# Side-chain swaps in a minibinder against a Chitinophaga nuclear transport factor 2 family protein

The target was a nuclear transport factor 2 family protein from Chitinophaga.

Target sequence: MIRKIGAFTAMCAILAACTTGDRKVNNNEQLAREYFDHFNNRNWEKMTGMYTDTVAFKDPEFGTDVVLQTHQQIIAKYRGMQTMFPDIRDSIVQLYPSGDKHVIVEFVSTGSSGDSIKFTLPICTIFEFRDGKISKDYTYYNMGEGQ

Starting minibinder, 83 residues: DDDEISEETLEELKILARNAEAFFGSRVDDDDPAAAEELIKIIKDYLKERSRELYEEFKEYTDNNEPSIKEVIDFFKEIIERQ

Backbone model:
């Protein structure tokens, strides 16, 4: 009686089930990567189209509260950011898919203004997805102490 | 008629002020004169395209005072709020 062959067959079946079962989780991770591609190409309209019509934002620049944003407000925010830092770039360090609704993104934002100003800012963003759109965008970074 | 700012333009100026505070006011040494000059240049260029009156007022302040980054942002917010 060869009992070890059944363990191989079960392991292969588990791997096949994992690859077919992850489609929705992988889609949110792919959507998060696509978001950063749009950001880094200054495609603000395409990036903003990835949000629900009204999205819950949390960002230190808004204080401590959640702020509801429309697409028009989001586009204006990022166009303003581009005005200050024309070369702004968000580089993904790590993506952490969490359940079937969330992706946590650890990234570094960099930018320059003129020849003499550069910043490097580690950021964590938590996306919540609803029906293939970002419904929450909660961002955390150190604003630093004024000098 | 006066050079009154449309509601849309005023909202754009408020967004620029918020962005300046978030990025220059928090991430750059407040006493860095090169950073202050760069922020002043950004705001001047923005105002020049949108409101000559605010541009001239901001230019007069920044030309005569050598303001810090915080002082630049505070003055810009002040002139917007007067609108």

Every structure and every effect on binding described here was predicted by computer, not measured.

## I15W

Variant I15W was predicted to preserve the affinity of the starting sequence, which served as the working design. The swap put a large indole ring in place of a branched aliphatic side chain on binder helix 1. Neither version could be placed on the target reliably, so there were no contacts to compare. I15 was kept.

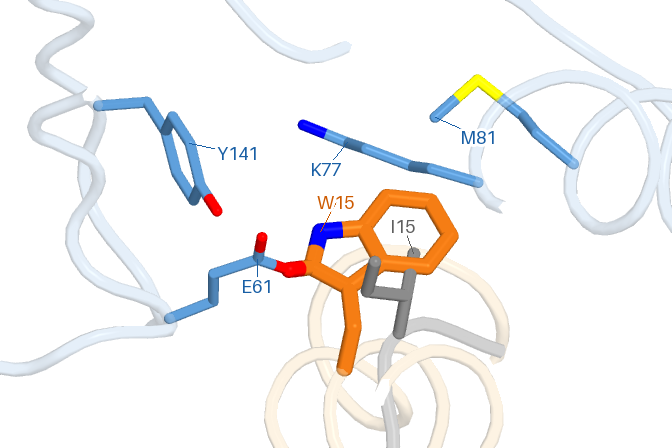
I15W near target E61, K77, M81 and Y141, with the old binder laid onto the new pose, the old side chain in gray, the new one in orange and target residues in blue. Each close-up shows one of several predicted models, with close polar atoms joined by dashes; a bond that most other predictions lack is treated as absent in the text.

## I42V

The I42V variant was expected to bind the target about as well as the working design. Valine kept the branched, hydrophobic character of this helix 2 residue with one carbon fewer. The binder's position on the target remained uncertain, and the swap was not carried forward.

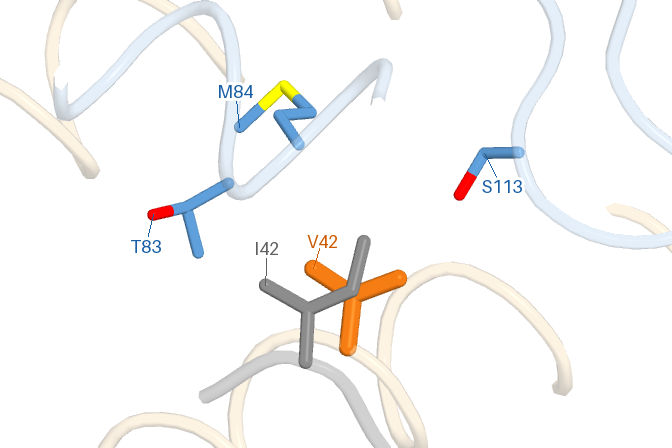
I42V, shown with target T83, M84 and S113.

## F23G

By prediction, F23G left the binder binding the target less tightly. With no dependable pose before or after, the loss could not be traced to a contact. Glycine removed an aromatic side chain from helix 1 and also tends to loosen helices, and either effect may have mattered. F23 stayed.

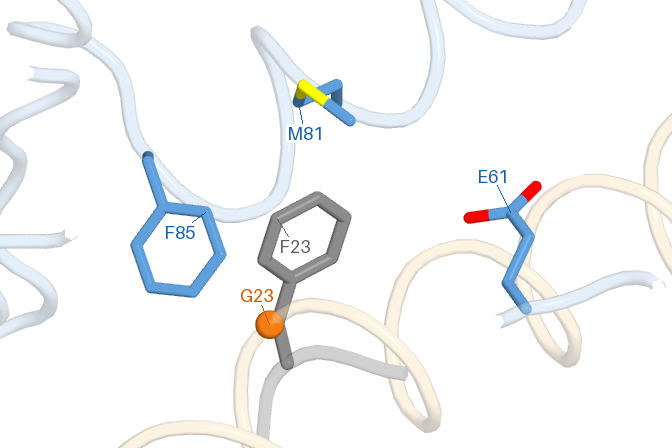
F23G beside target E61, M81 and F85.

## A20P

With A20P, the binder was modelled as holding the target less firmly. Again, neither complex was certain enough for its contacts to be read. Proline lacks the backbone NH needed for a helical hydrogen bond, so a kink or weak point in helix 1 was a plausible cause. The swap was dropped.

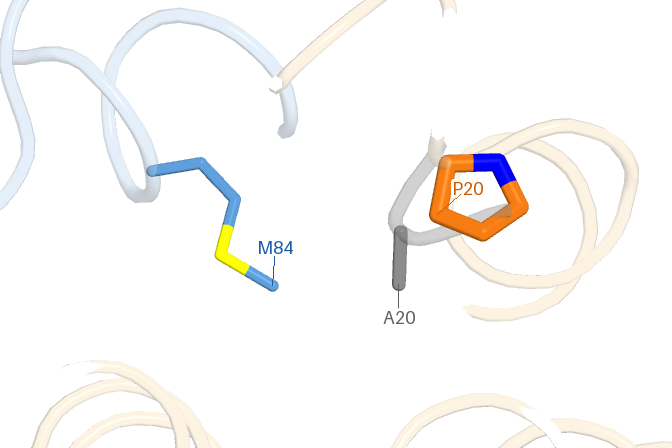
A20P, with target M84 drawn.

## A35L

The computed consequence of A35L was weakened binding. A small methyl side chain on helix 2 became a bulkier hydrophobic one, and the binder still had no well-defined place on the target. Leucine may have crowded its neighbours, though no contacts were available to support that idea. A35 was retained.

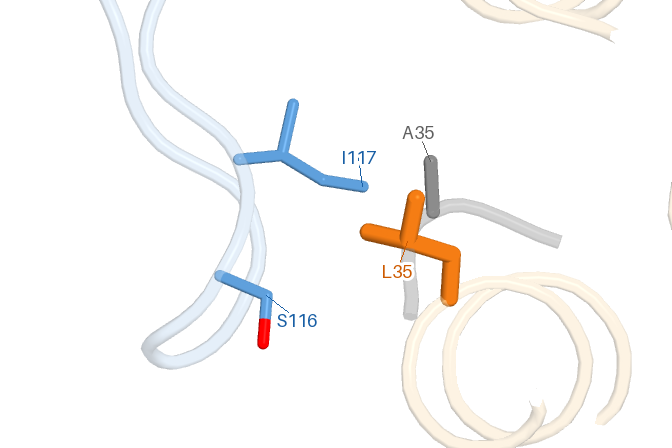
A35L alongside target S116 and I117.

## D29Q

Variant D29Q came out of the prediction as affinity-preserving. It removed a negative charge from a binder loop while keeping the position polar. The working design offered no trustworthy contacts for D29, and Q29 formed no consistent contact with the target, which fitted the neutral result. The starting sequence remained the working design.

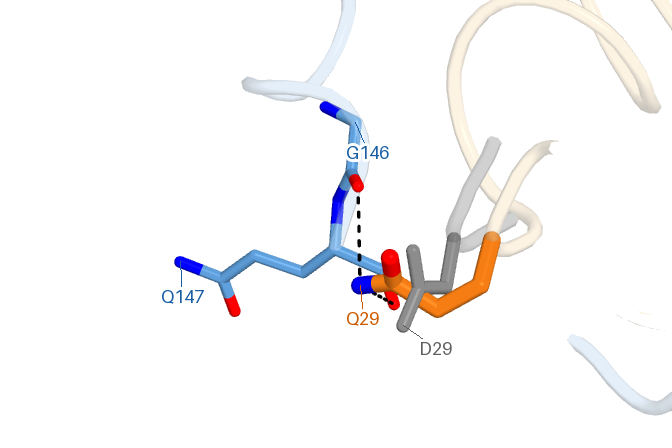
D29Q, shown with target G146 and Q147.

## R27F

The R27F variant was predicted to bind the target more avidly than the working design. With arginine at this helix 1 position, the binder had lacked a settled pose. The new phenylalanine lay against target L121, Y141 and M143, a patch of aliphatic, aromatic and sulfur-containing side chains. A nonpolar ring probably suited that surface better than a flexible, charged side chain that is costly to take out of water. R27F became the working design.

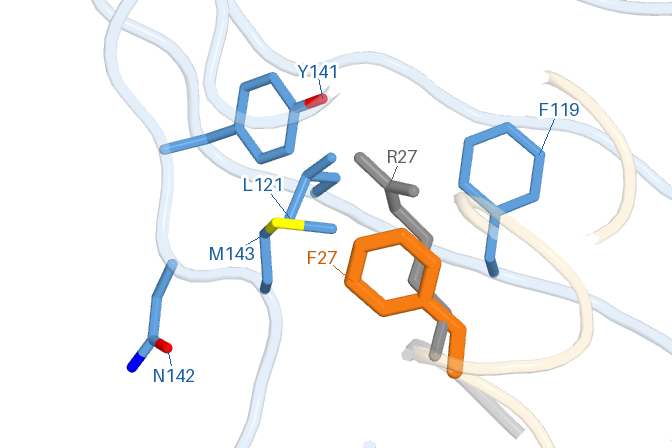
R27F among target F119, L121, Y141, N142 and M143.

## Y46R

In the prediction, Y46R left the binder less tightly bound. Binder Y46, on helix 2, had rested against target T83, whereas the arginine variant could no longer be positioned with confidence. The swap exchanged an aromatic ring for a positive charge, but without a reliable pose the cause of the loss was unclear. The working design kept Y46.

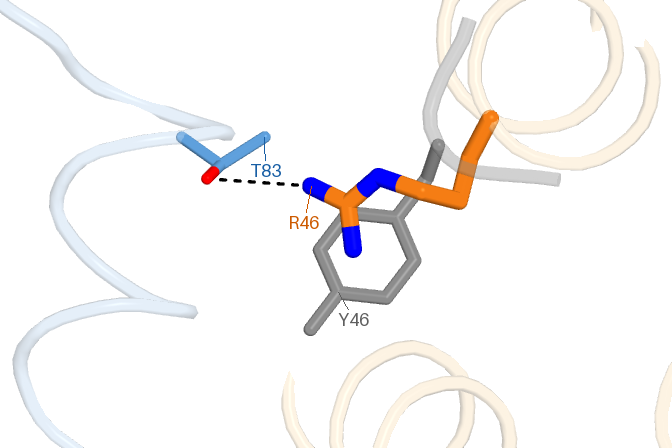
Y46R next to target T83.

## N19Q

With N19Q, the modelled binder held the target more firmly. On helix 1, N19 had hydrogen-bonded to the backbone of target K77 and touched target M84. Q19 kept both interactions, added a hydrogen bond to the backbone of target M81, and packed against target E61, K77 and G80. Elsewhere, binder F23 lost its contact with target F119.

The extra methylene probably let the same amide group reach further along the target helix. The swap was carried forward, making the working design N19Q/R27F.

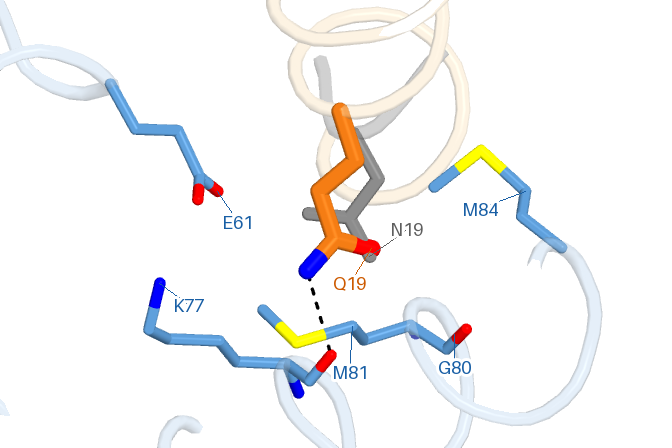
N19Q with target E61, K77, G80, M81 and M84.

## Y46K

The predicted consequence of Y46K was preserved binding. In this working design Y46 only grazed target T83, and lysine did the same, while binder Q19 stopped packing against target K77. Because lysine was tolerated, neither positive charge nor loss of the ring was an obvious explanation for the earlier Y46R result, although the two swaps were made on different backgrounds. Y46K was not adopted.

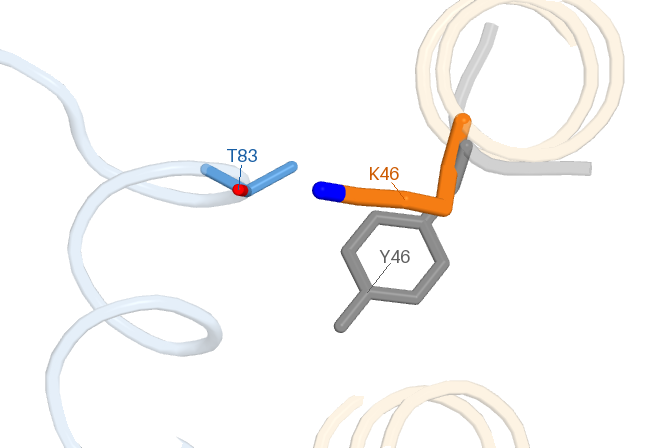
Y46K beside target T83.

## E11Y

Variant E11Y was computed to be affinity-lowering. E11, on helix 1, had made only slight contact with target Q73. Tyrosine packed against target Q73 and A76, and binder F23 regained target F119, so the added contacts did not explain the loss. Glutamate may simply have been better suited to a polar edge of the interface. E11 stayed in the working design.

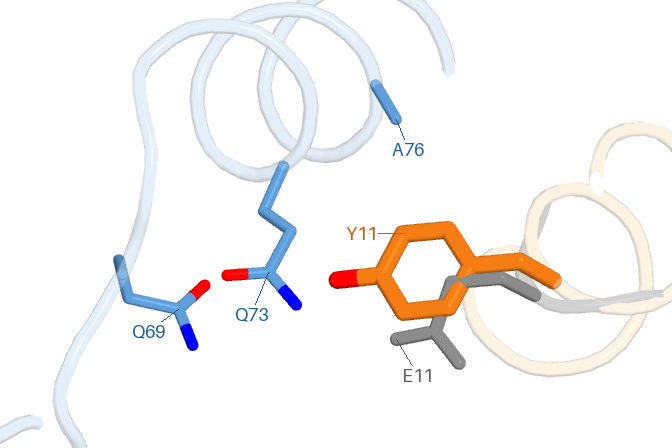
E11Y near target Q69, Q73 and A76.

## R18E

The R18E variant was expected to bind less avidly than the working design. R18, on helix 1, had formed a salt bridge with target E61 and lain against target E61 and F62. Glutamate made no lasting contact with the target, and binder Q19 also lost touch with target E61. Reversing the charge probably turned an attraction into a repulsion, and the shorter side chain offered less surface for packing. R18 was kept.

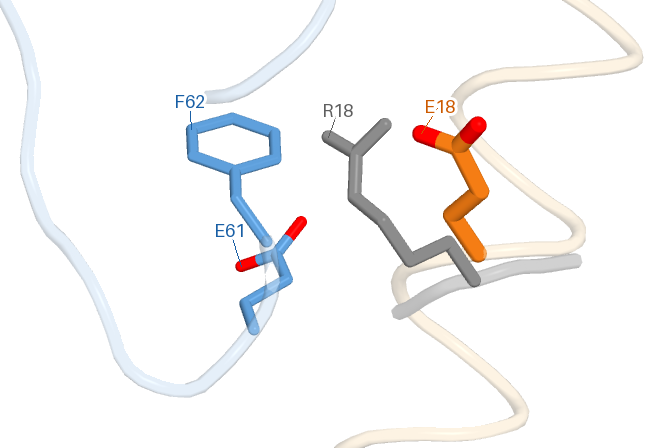
R18E, shown with target E61 and F62.

## V28F

As modelled, V28F left the binder binding the target more tightly. This loop residue contacted target I117 both as valine and as phenylalanine, while binder F24 and A35 lost their own contacts with that residue. The larger ring may have covered the hydrophobic isoleucine more effectively by itself, but the contacts alone did not account for the gain. The working design became N19Q/R27F/V28F.

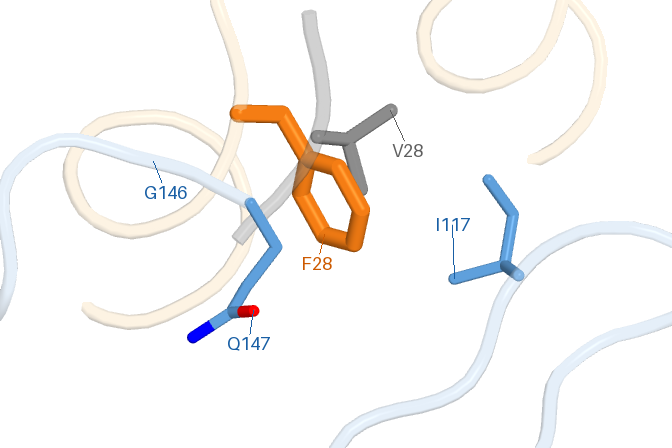
V28F alongside target I117, G146 and Q147.

## F27I

With F27I, the binder was predicted to hold the target less firmly. In the working design, F27 sat against target L121, M143 and G144. Isoleucine touched target F119 instead, and binder S26 gained a hydrogen bond to the backbone of target M143, which evidently did not compensate. Hydrophobicity alone seemed insufficient here, and the patch probably favored the reach and flat face of the ring. F27 was retained.

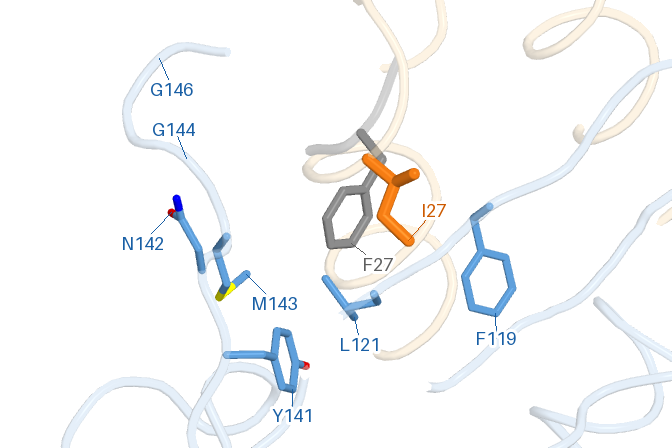
F27I among target F119, L121, Y141, M143 and G144.

## L16M

The modelled consequence of L16M was essentially unchanged binding. On helix 1, L16 had contacted target T83, and methionine contacted target M84 instead. Binder I15 picked up target K77, while binder Q19 lost its packing against target G80 and its hydrogen bond to the target M81 backbone. These changes may have roughly cancelled for two nonpolar side chains of similar size. The working design did not change.

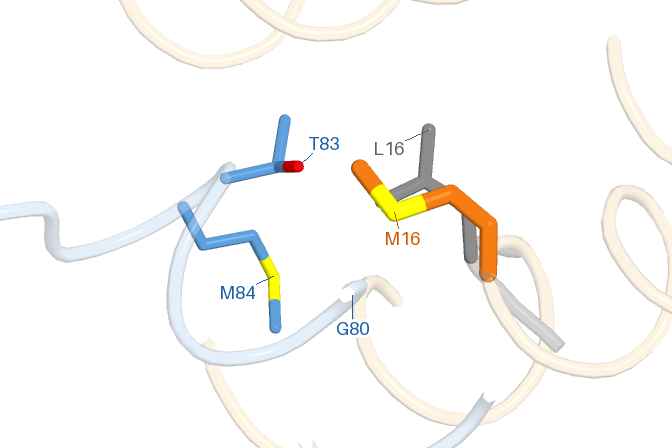
L16M near target G80, T83 and M84.

## L16V

Variant L16V was predicted to lower affinity. Valine gave up leucine's contact with target T83 and only brushed target G80. As with methionine, binder I15 gained target K77, and binder Q19 lost target G80 and the hydrogen bond to target M81. Binder F24 also came away from target M84. Valine was probably too short to pack against the target helix and offset those losses. The swap was set aside.

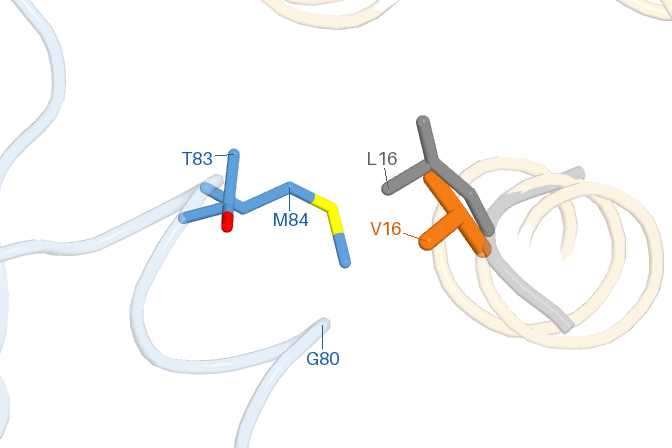
L16V with target G80, T83 and M84.

## L16F

The L16F variant was expected to bind the target more avidly than the working design. Where leucine had reached only target T83, phenylalanine spanned target G80, T83 and M84. Binder I15 again gained target K77, and binder Q19 lost its packing against target E61 and G80 and its hydrogen bond to target M81.

Much the same rearrangement had accompanied methionine and valine, which pointed to the ring itself as the source of the gain. Having no side chain, target G80 probably left room for a broad, flat group beside target T83 and M84. L16F was carried forward.

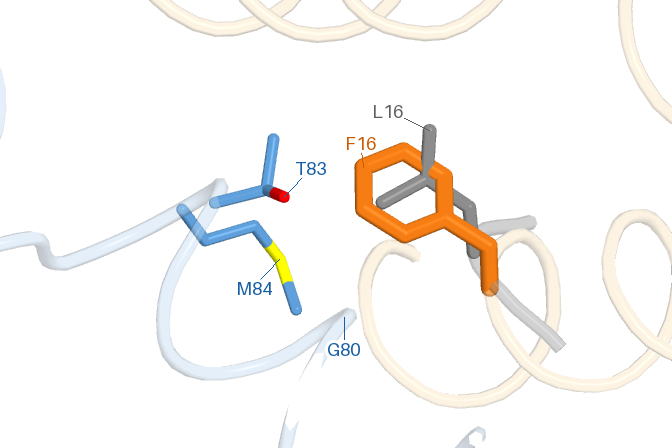
L16F beside target G80, T83 and M84.

## L16F/N19Q/R27F/V28F

The best design overall was L16F/N19Q/R27F/V28F. It was predicted to bind far better than the starting sequence, and its interface was modelled with confidence.

Final sequence: DDDEISEETLEELKIFARQAEAFFGSFFDDDDPAAAEELIKIIKDYLKERSRELYEEFKEYTDNNEPSIKEVIDFFKEIIERQ

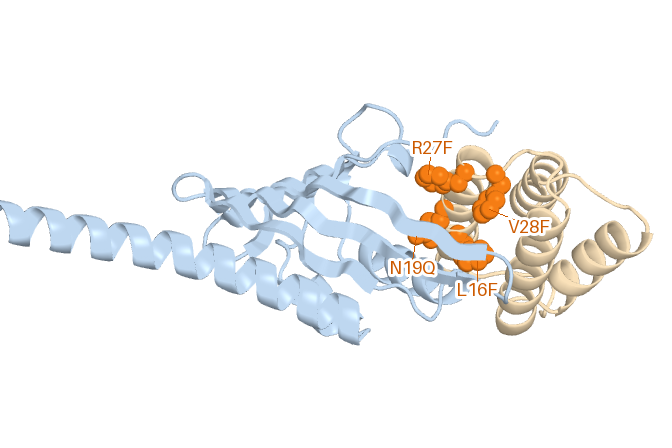
The whole final complex, with the target in pale blue, the binder in pale orange and the side chains changed by L16F/N19Q/R27F/V28F as orange spheres.

## What the predictions favored for this target

The predictions favored aromatic side chains where binder helix 1 and the following loop met nonpolar parts of the target. In the final complex, binder F16 covered target G80, T83 and M84, binder F27 lay against target L121, Y141, M143 and G144, and binder F28 met target I117. Each of these rings had improved predicted binding as a single swap. Binder F23, present from the start, contacted target F85 and F119.

Polar residues were favored where they had specific partners. Binder position 18 did better with arginine, which formed a salt bridge with target E61 and packed against target F62. Position 19 did better with the longer amide of glutamine, which in the end hydrogen-bonded to the target K77 backbone and touched target K77 and M84. Binder E11 finished with a hydrogen bond to target Q73.

Further along the interface, binder I15 rested on target Q73, A76 and K77, binder A22 on target E61, and binder S26 on target M143. From helix 2, binder E38 hydrogen-bonded to target S113 and the target G114 backbone, while binder I42 and Y46 touched target M84 and T83, respectively. Preferences at these positions were less clear: 22, 26 and 38 were never varied, 15 and 42 were varied only before a reliable pose emerged, and 46 tolerated lysine.

The changes to avoid in the binder, according to the predictions, were smaller side chains at the nonpolar contacts (L16V, F23G, F27I), a negative charge facing target E61 (R18E) and proline within helix 1 (A20P). E11Y, A35L and Y46R were also disfavored, so a large side chain was no benefit in itself. The predictions favored phenylalanine where it could reach a nonpolar patch, on an intact helix that kept its arginine and glutamine paired with the target.